The binder covers a patch of β-sheet, with its neighbouring loops and the start of a helix, on a surface-adhesin protein E-like domain from Sphingopyxis sp. QXT-31. This surface mixes hydrophobic side chains with many acidic ones. The binder is a nanobody, and each chain is numbered sequentially rather than by an antibody scheme. Every structure and outcome here is computed, with nothing measured experimentally.

Target sequence: MRAMMGMLAIAGAFGMAVPAMAQDWTFVTESDAGSVHYYDSASLKRSGGKVTFWSREDARNADVEDDYPLVSDALEEIDCAADKLRLIEIVDRDDQYQEVERFDFRSEVVWNAIAPNTVAASKRSAVCK

Starting nanobody: QVQLVESGGGSVQAGGSLRLSCAASGYTSSRWRRAWFRQAPGKGDERVAVITTKSGKTNYADSVKGRFTISQDNAKNTVYLQMNSLKPEDTALYYCASFFVYEAAYSFFNWGQGTQVTVSS

The two are predicted to dock like this:
Amino acid sequence: MRAMMGMLAIAGAFGMAVPAMAQDWTFVTESDAGSVHYYDSASLKRSGGKVTFWSREDARNADVEDDYPLVSDALEEIDCAADKLRLIEIVDRDDQYQEVERFDFRSEVVWNAIAPNTVAASKRSAVCK
Amino acid sequence: QVQLVESGGGSVQAGGSLRLSCAASGYTSSRWRRAWFRQAPGKGDERVAVITTKSGKTNYADSVKGRFTISQDNAKNTVYLQMNSLKPEDTALYYCASFFVYEAAYSFFNWGQGTQVTVSS
Repeated sequence: MRAMMGMLAIAGAFGMAVPAMAQDWTFVTESDAGSVHYYDSASLKRSGGKVTFWSREDARNADVEDDYPLVSDALEEIDCAADKLRLIEIVDRDDQYQEVERFDFRSEVVWNAIAPNTVAASKRSAVCK
Repeated sequence: QVQLVESGGGSVQAGGSLRLSCAASGYTSSRWRRAWFRQAPGKGDERVAVITTKSGKTNYADSVKGRFTISQDNAKNTVYLQMNSLKPEDTALYYCASFFVYEAAYSFFNWGQGTQVTVSS
């Protein structure tokens, strides 16, 4: 207890100084199923009316299928003028945020219209100015 | 890079049975779902059956419920459609799909070329 507690508390600095990786998870919305969605505001990149950013879905308390990923990080791009979204990459993670599986869509680009009253629409509102 | 190849179509008399197969390459994830669709002459596409790759949960169109069964062999990346008690109205081009669903309103689809099923009276 004491040694583990003291070492664990000091080891708290281990993840805290948590590597110079800048992340700023900003709440976006909660889905009807109960997934909580964020975007990393530090990851925003704007070019030519398009915005690229990392988003996170936390489904640990959602009403989803048994094999649904606990946490997913997605690299997404929104064309704010055309009102379309595409996925570039998705990383599924366990409850300790370790990568379980990764999907790369760079070789097959698919743009989807952003429907009203969706998580995608909330992301558009958050990232398109 | 997901390629889908259907097989097992053909001609059969009403009341007969057929088993369709759909082999996939490059497909390995629980996020993918597999489905059978059909297109009858002069009709739009109808989703016949869906299976979730990992959970194995299924869903069927009312028109085939109780007669058709979707199944999978994940070791072979293959899905099957067992069609029993076939009727002339089941005549259609049957094709399989694999799709990736990200937040219900956003998905990727891959389609096979299809296999013809013809049911005679």

Each step makes substitutions in the reference, the best design so far. Substituted residues always belong to the binder, and the partners they touch belong to the target.

## Step 1

S29->R and R31->K both lie in CDR1. S29 rests on target F103, while R31 lies against P69, D92 and F103, hydrogen-bonds to S72 and forms a salt bridge with D92. The pair is predicted to be very harmful, and the variant cannot be placed confidently. Lysine keeps the charge but may not reproduce arginine's flat, multi-point contact, and the bulkier residue at 29 could also contribute.

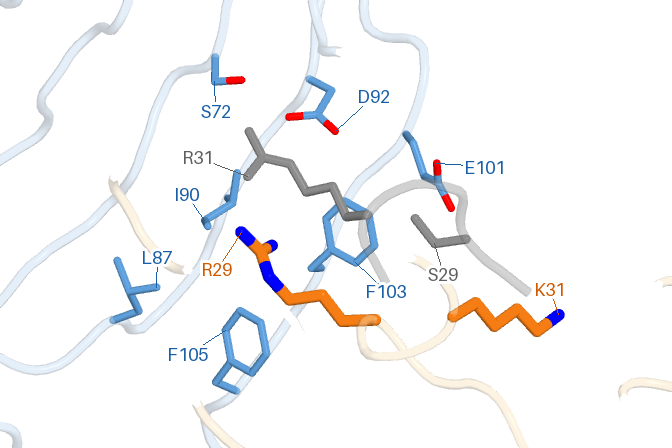
R31->K and S29->R, overlaid on the reference pose near target S72, D92 and F103, with old side chains gray, new ones orange and target residues blue. The close-ups each come from a single predicted structure, whose polar contacts are dashed; only those that persist from model to model count as bonds in the text.

## Step 2

This step combines R33->K, T52->V, Y102->L and F108->Y. R33 pairs with target E65, T52 grazes E65 and D67, and F108 packs against L87, F105 and V110. Y102 covers A74, E76, L87 and I90 and hydrogen-bonds to E76 and K123. The variant is inferior by the score, with no reliable pose. Leucine cannot make tyrosine's hydrogen bonds, a plausible cause among the four changes.

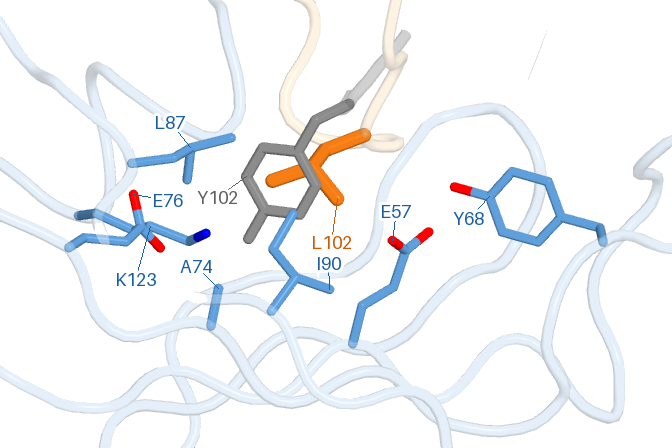
Y102->L near target A74, E76, L87, I90 and K123.

## Step 3

K54->S changes a CDR2 residue lying against target D67. In CDR3, Y106->E replaces a light contact with V110 and N112, and F108->E replaces the ring on L87, F105 and V110. The set is predicted to be harmful and yields no dependable complex. Removing a positive charge and adding two negative ones probably suits this acidic surface poorly.

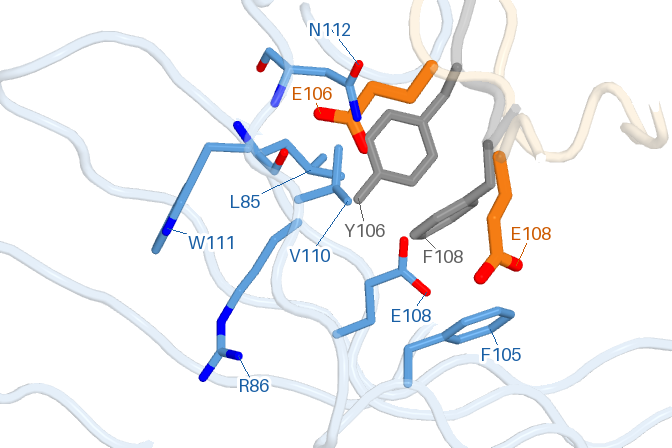
Y106->E and F108->E, overlaid on the reference pose near target F105, E108, V110 and N112.

## Step 4

R31->K alters the arginine bound to target S72 and D92, and Y106->F removes a hydroxyl from a residue that only brushes V110 and N112. The result is inferior by the score, and its placement is uncertain. Because the change at 106 is mild and peripheral, losing the arginine is the likelier explanation.

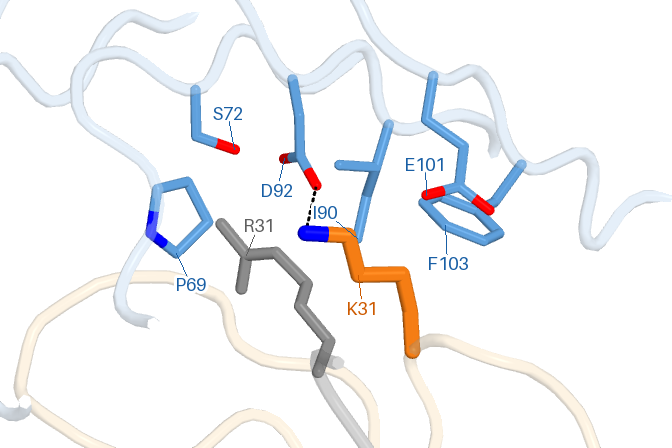
R31->K near target P69, S72, D92 and F103.

## Step 5

E103->D shortens a CDR3 residue that hydrogen-bonds to target H37, touches V119 and pairs with K123, close to the like-charged E76. Y106->Q replaces the tyrosine beside V110 and N112. Together they are predicted to be harmless but bring no gain. D103 only skims its neighbours, and Q106 grazes N112 and A120. Binder Y102 loses its bond to K123, while binder R31 gains contact with I90. The glutamate's interactions thus appear dispensable here.

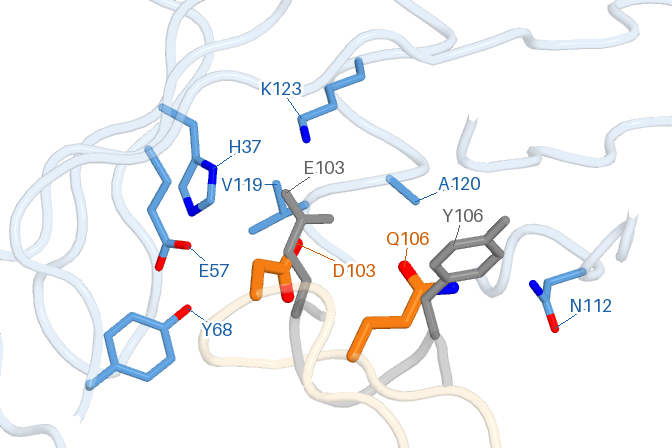
E103->D and Y106->Q near target H37, N112, V119 and K123.

## Step 6

The substitutions are S30->I, Y102->I, Y106->S and F108->Q. S30 and Y106 make only glancing contacts, with target D67 and with V110 and N112, whereas Y102 and F108 both pack against L87 and its neighbours. This variant is far inferior by the score and has no trustworthy pose. Losing the tyrosine that bonds to E76 and K123 is again a candidate cause, though it is not isolated.

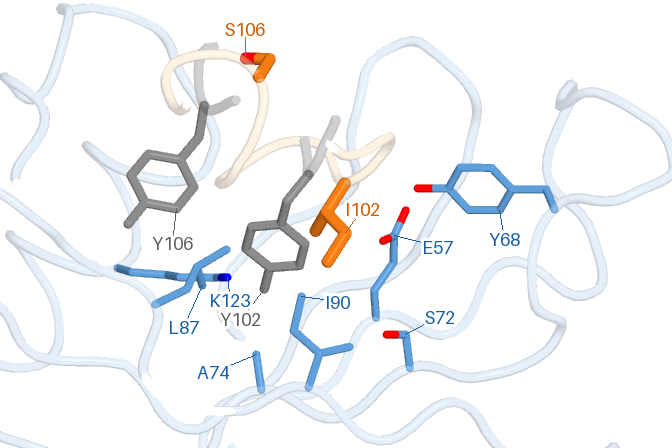
Y102->I and Y106->S, shown with target A74, L87, I90 and K123.

## Step 7

R31->P replaces the partner of target D92, and K54->D reverses the charge beside D67. The prediction is that they are very harmful, and no convincing binding mode emerges. Proline cannot form the salt bridge and may distort CDR1, while aspartate could be repelled by the acidic loop.

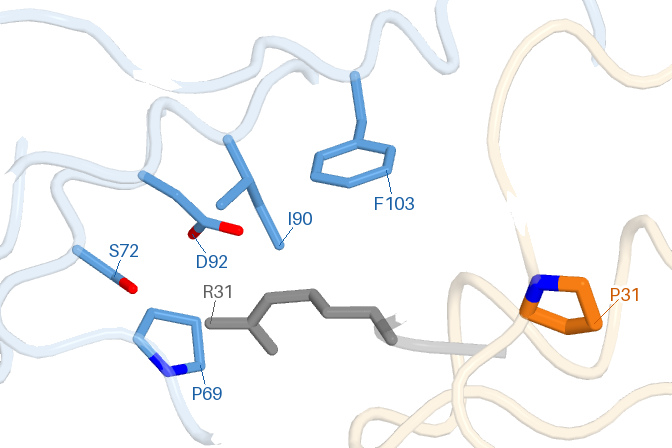
R31->P, overlaid on the reference pose near target S72, D92 and F103.

## Step 8

R31->N and Y102->G change the residues bonded to target S72 and D92 and to E76 and K123, respectively. S107->D changes one that barely reaches N112. By the score the variant is far inferior, and its pose is unresolved. Removing two extensively engaged side chains at once probably leaves too little to hold the binder in place.

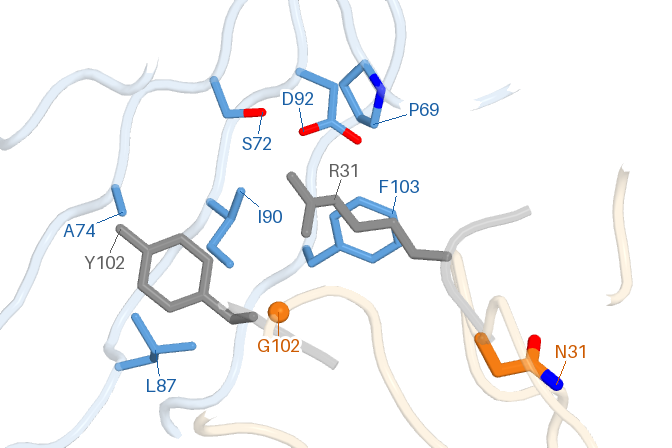
Y102->G and R31->N, overlaid on the reference pose near target A74, L87, I90 and D92.

## Step 9

T53->P, in CDR2, is combined with F100->I, S107->V and F108->N in CDR3. T53 has no stable partner, and S107 grazes target N112. F100 packs on I90, F103 and F105, and F108 on L87, F105 and V110. The combination is predicted to be helpful, and all four substitutions enter the reference.

N108 keeps contact with V110 and hydrogen-bonds to N112 through both backbone and side chain, while V107 packs against N112. I100 retains F105, binder R31 gains I90, and P53 remains unengaged. Specific polar bonds to N112 may outweigh the lost aromatic packing, although no single change can be credited.

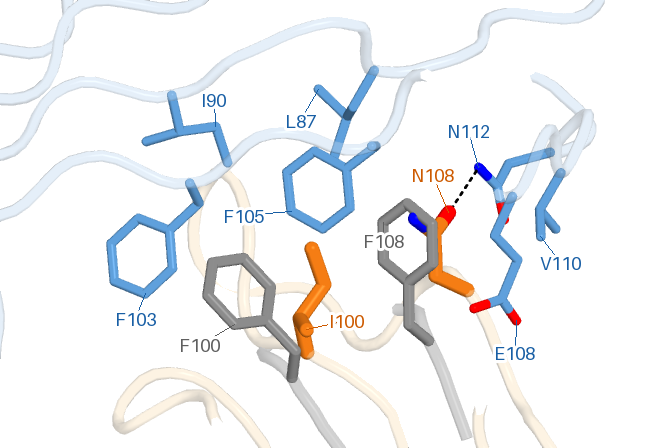
F108->N and F100->I near target L87, F105, V110 and N112.

## Step 10

T52->S changes a residue with no steady contact, and V107->S reverts the one resting on target N112. The variant proves inferior by the score, and the pose shifts. S52 hydrogen-bonds to E65 and S107 touches L87, but three binder contacts disappear: R31 with I90, Y102 with K123, and the A104 backbone with Y68. The branched side chains may help maintain the binder's orientation.

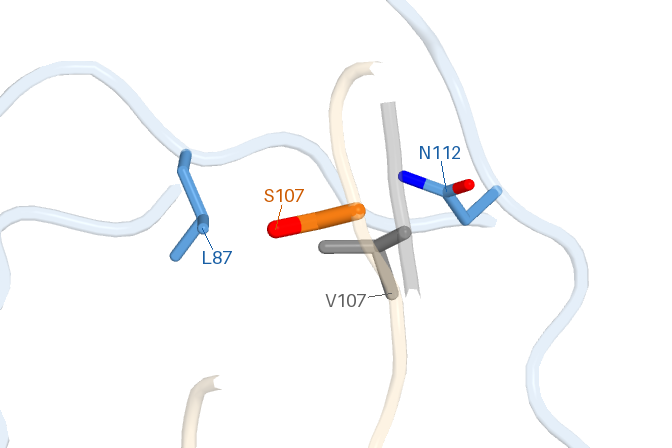
V107->S near target L87 and N112.

## Step 11

S29->K, R31->K and I100->T all lie over the target's aromatic patch. S29 touches F103 and I100 touches F105, while R31 contacts S72, I90, D92 and F103. The three are predicted to be very harmful, leaving no confident placement. As in steps 1 and 4, lysine seems a poor stand-in for arginine, and threonine may also weaken the packing on F105.

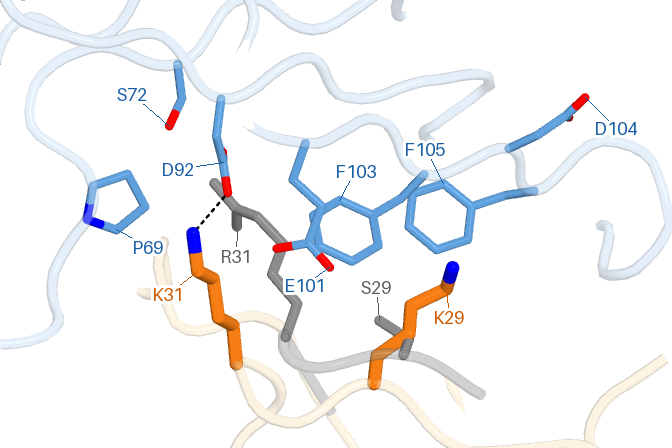
R31->K and S29->K near target S72, D92, F103 and F105.

## Step 12

T52->D puts a charge at a position with no steady partner, and V107->I enlarges the side chain on target N112. The pair is predicted to be harmless, scoring about level with the reference, and is not retained. I107 reaches L87 as well as N112, while D52 sits near the like-charged D67. Extra packing and repulsion may cancel, or both may be minor.

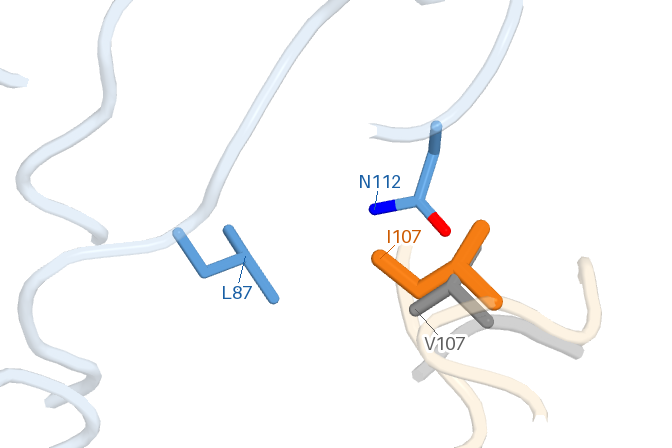
V107->I near target L87 and N112.

## Step 13

W32->Y replaces a CDR1 residue that only brushes target F105, and A104->G changes a CDR3 residue whose backbone hydrogen-bonds to Y68. The variant is superior by the score and becomes the reference.

Y32 packs against target E108 and hydrogen-bonds to it, whereas G104 barely meets Y68. Binder R31 gains packing on D92 and F105 but loses its S72 bond, and binder T52 now bonds to D67. Binder S29 and Y102 lose F103 and I90, respectively. The tyrosine hydroxyl plausibly suits the acidic E108, though added flexibility from glycine could matter too.

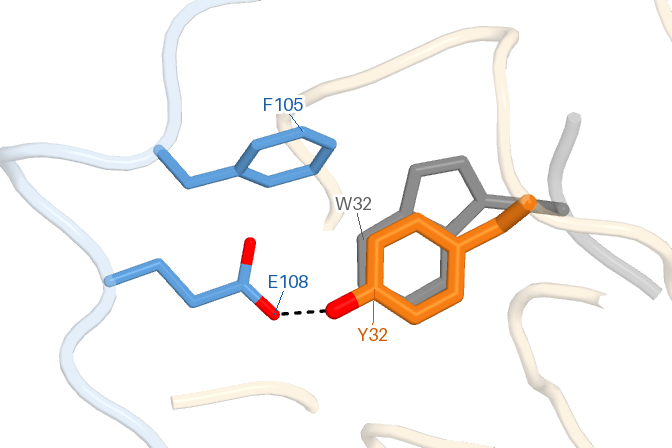
W32->Y near target F105 and E108.

## Step 14

Y32->E replaces the partner of target E108, and E103->W replaces the residue that touches H37 and V119 and pairs with K123. This pair is predicted to be very harmful.

E32 has no lasting contact, while W103 spreads over H37, E76, L85, V119, A120 and K123 without the salt bridge. Binder S29, R31 and Y102 recover the contacts lost in step 13, but binder R31, T52 and K54 lose F105, D67 and E101, respectively. Repulsion between E32 and target E108 is a likely cause, and the tryptophan's broader packing does not rescue the design.

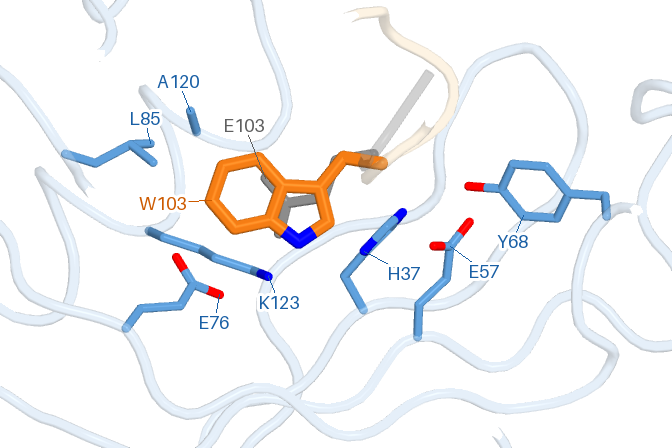
E103->W near target H37, E76, L85 and K123.

## Step 15

T28->I, K54->G and A105->V change one residue in each CDR. T28 and A105 have no steady partners, while K54 now forms a salt bridge with target E101. The variant is superior by the score, and all three substitutions are kept.

I28 and G54 make no stable contact, and V105 just reaches T118. Binder Q1 gains packing on V110, and binder S30 loses a hydrogen bond to E101. The contacts do not readily explain the improvement.

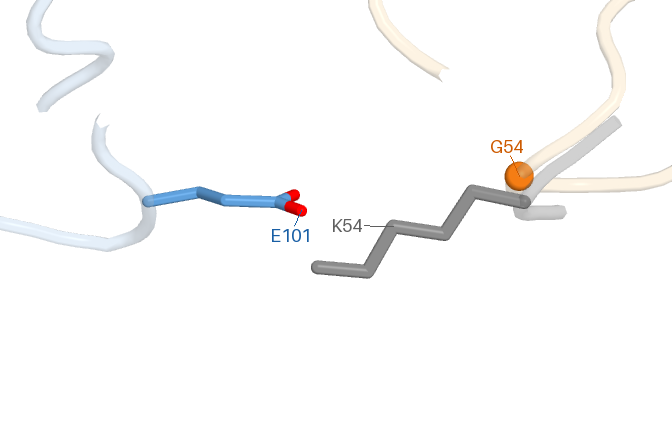
K54->G near target E101.

## The final design and the target's preferences

The best design carries the substitutions of steps 9, 13 and 15. It is far superior to the start by the score, and its interface is predicted with confidence.

Final nanobody: QVQLVESGGGSVQAGGSLRLSCAASGYISSRYRRAWFRQAPGKGDERVAVITPGSGKTNYADSVKGRFTISQDNAKNTVYLQMNSLKPEDTALYYCASFIVYEGVYVNFNWGQGTQVTVSS

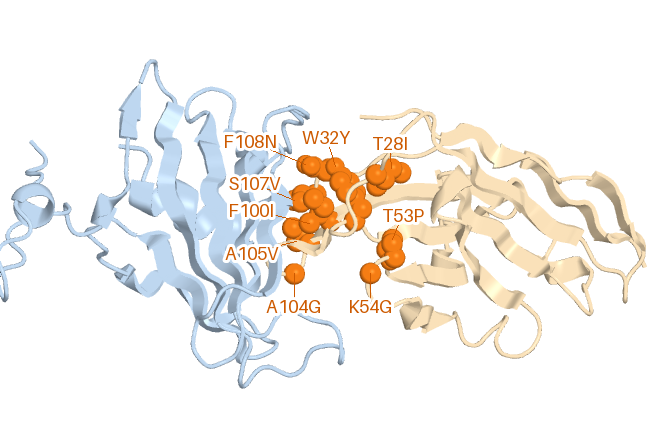
The final complex, with the target pale blue, the binder pale orange and side chains that differ from the start as orange spheres.

The predictions favor two binder anchors. Arginine at 31 lies across target I90, F103 and F105 and bonds to S72 and D92. Tyrosine at 102 packs on target A74 and L87 and bonds to S55, E76 and K123. Every variant replacing either anchor lacks a confident pose, although each also carries other substitutions.

Around these, the favored binder offers Y32 to target E108, N108 and a branched hydrophobic residue at 107 to target N112, and I100 to target L87 and F105. Binder R33 pairs with the acidic loop at E65 and D67, with binder T52 and S55 also bonding to D67. Binder position 103, facing target K123, tolerates either acidic residue, and the lysine at 54 is expendable.

The predictions argue against replacing either anchor, even with lysine at 31, and against adding bulk merely to gain contacts. They also disfavor most new negative charges facing this acidic surface, as at binder positions 32, 54, 106 and 108, though aspartate at 52 appears tolerated.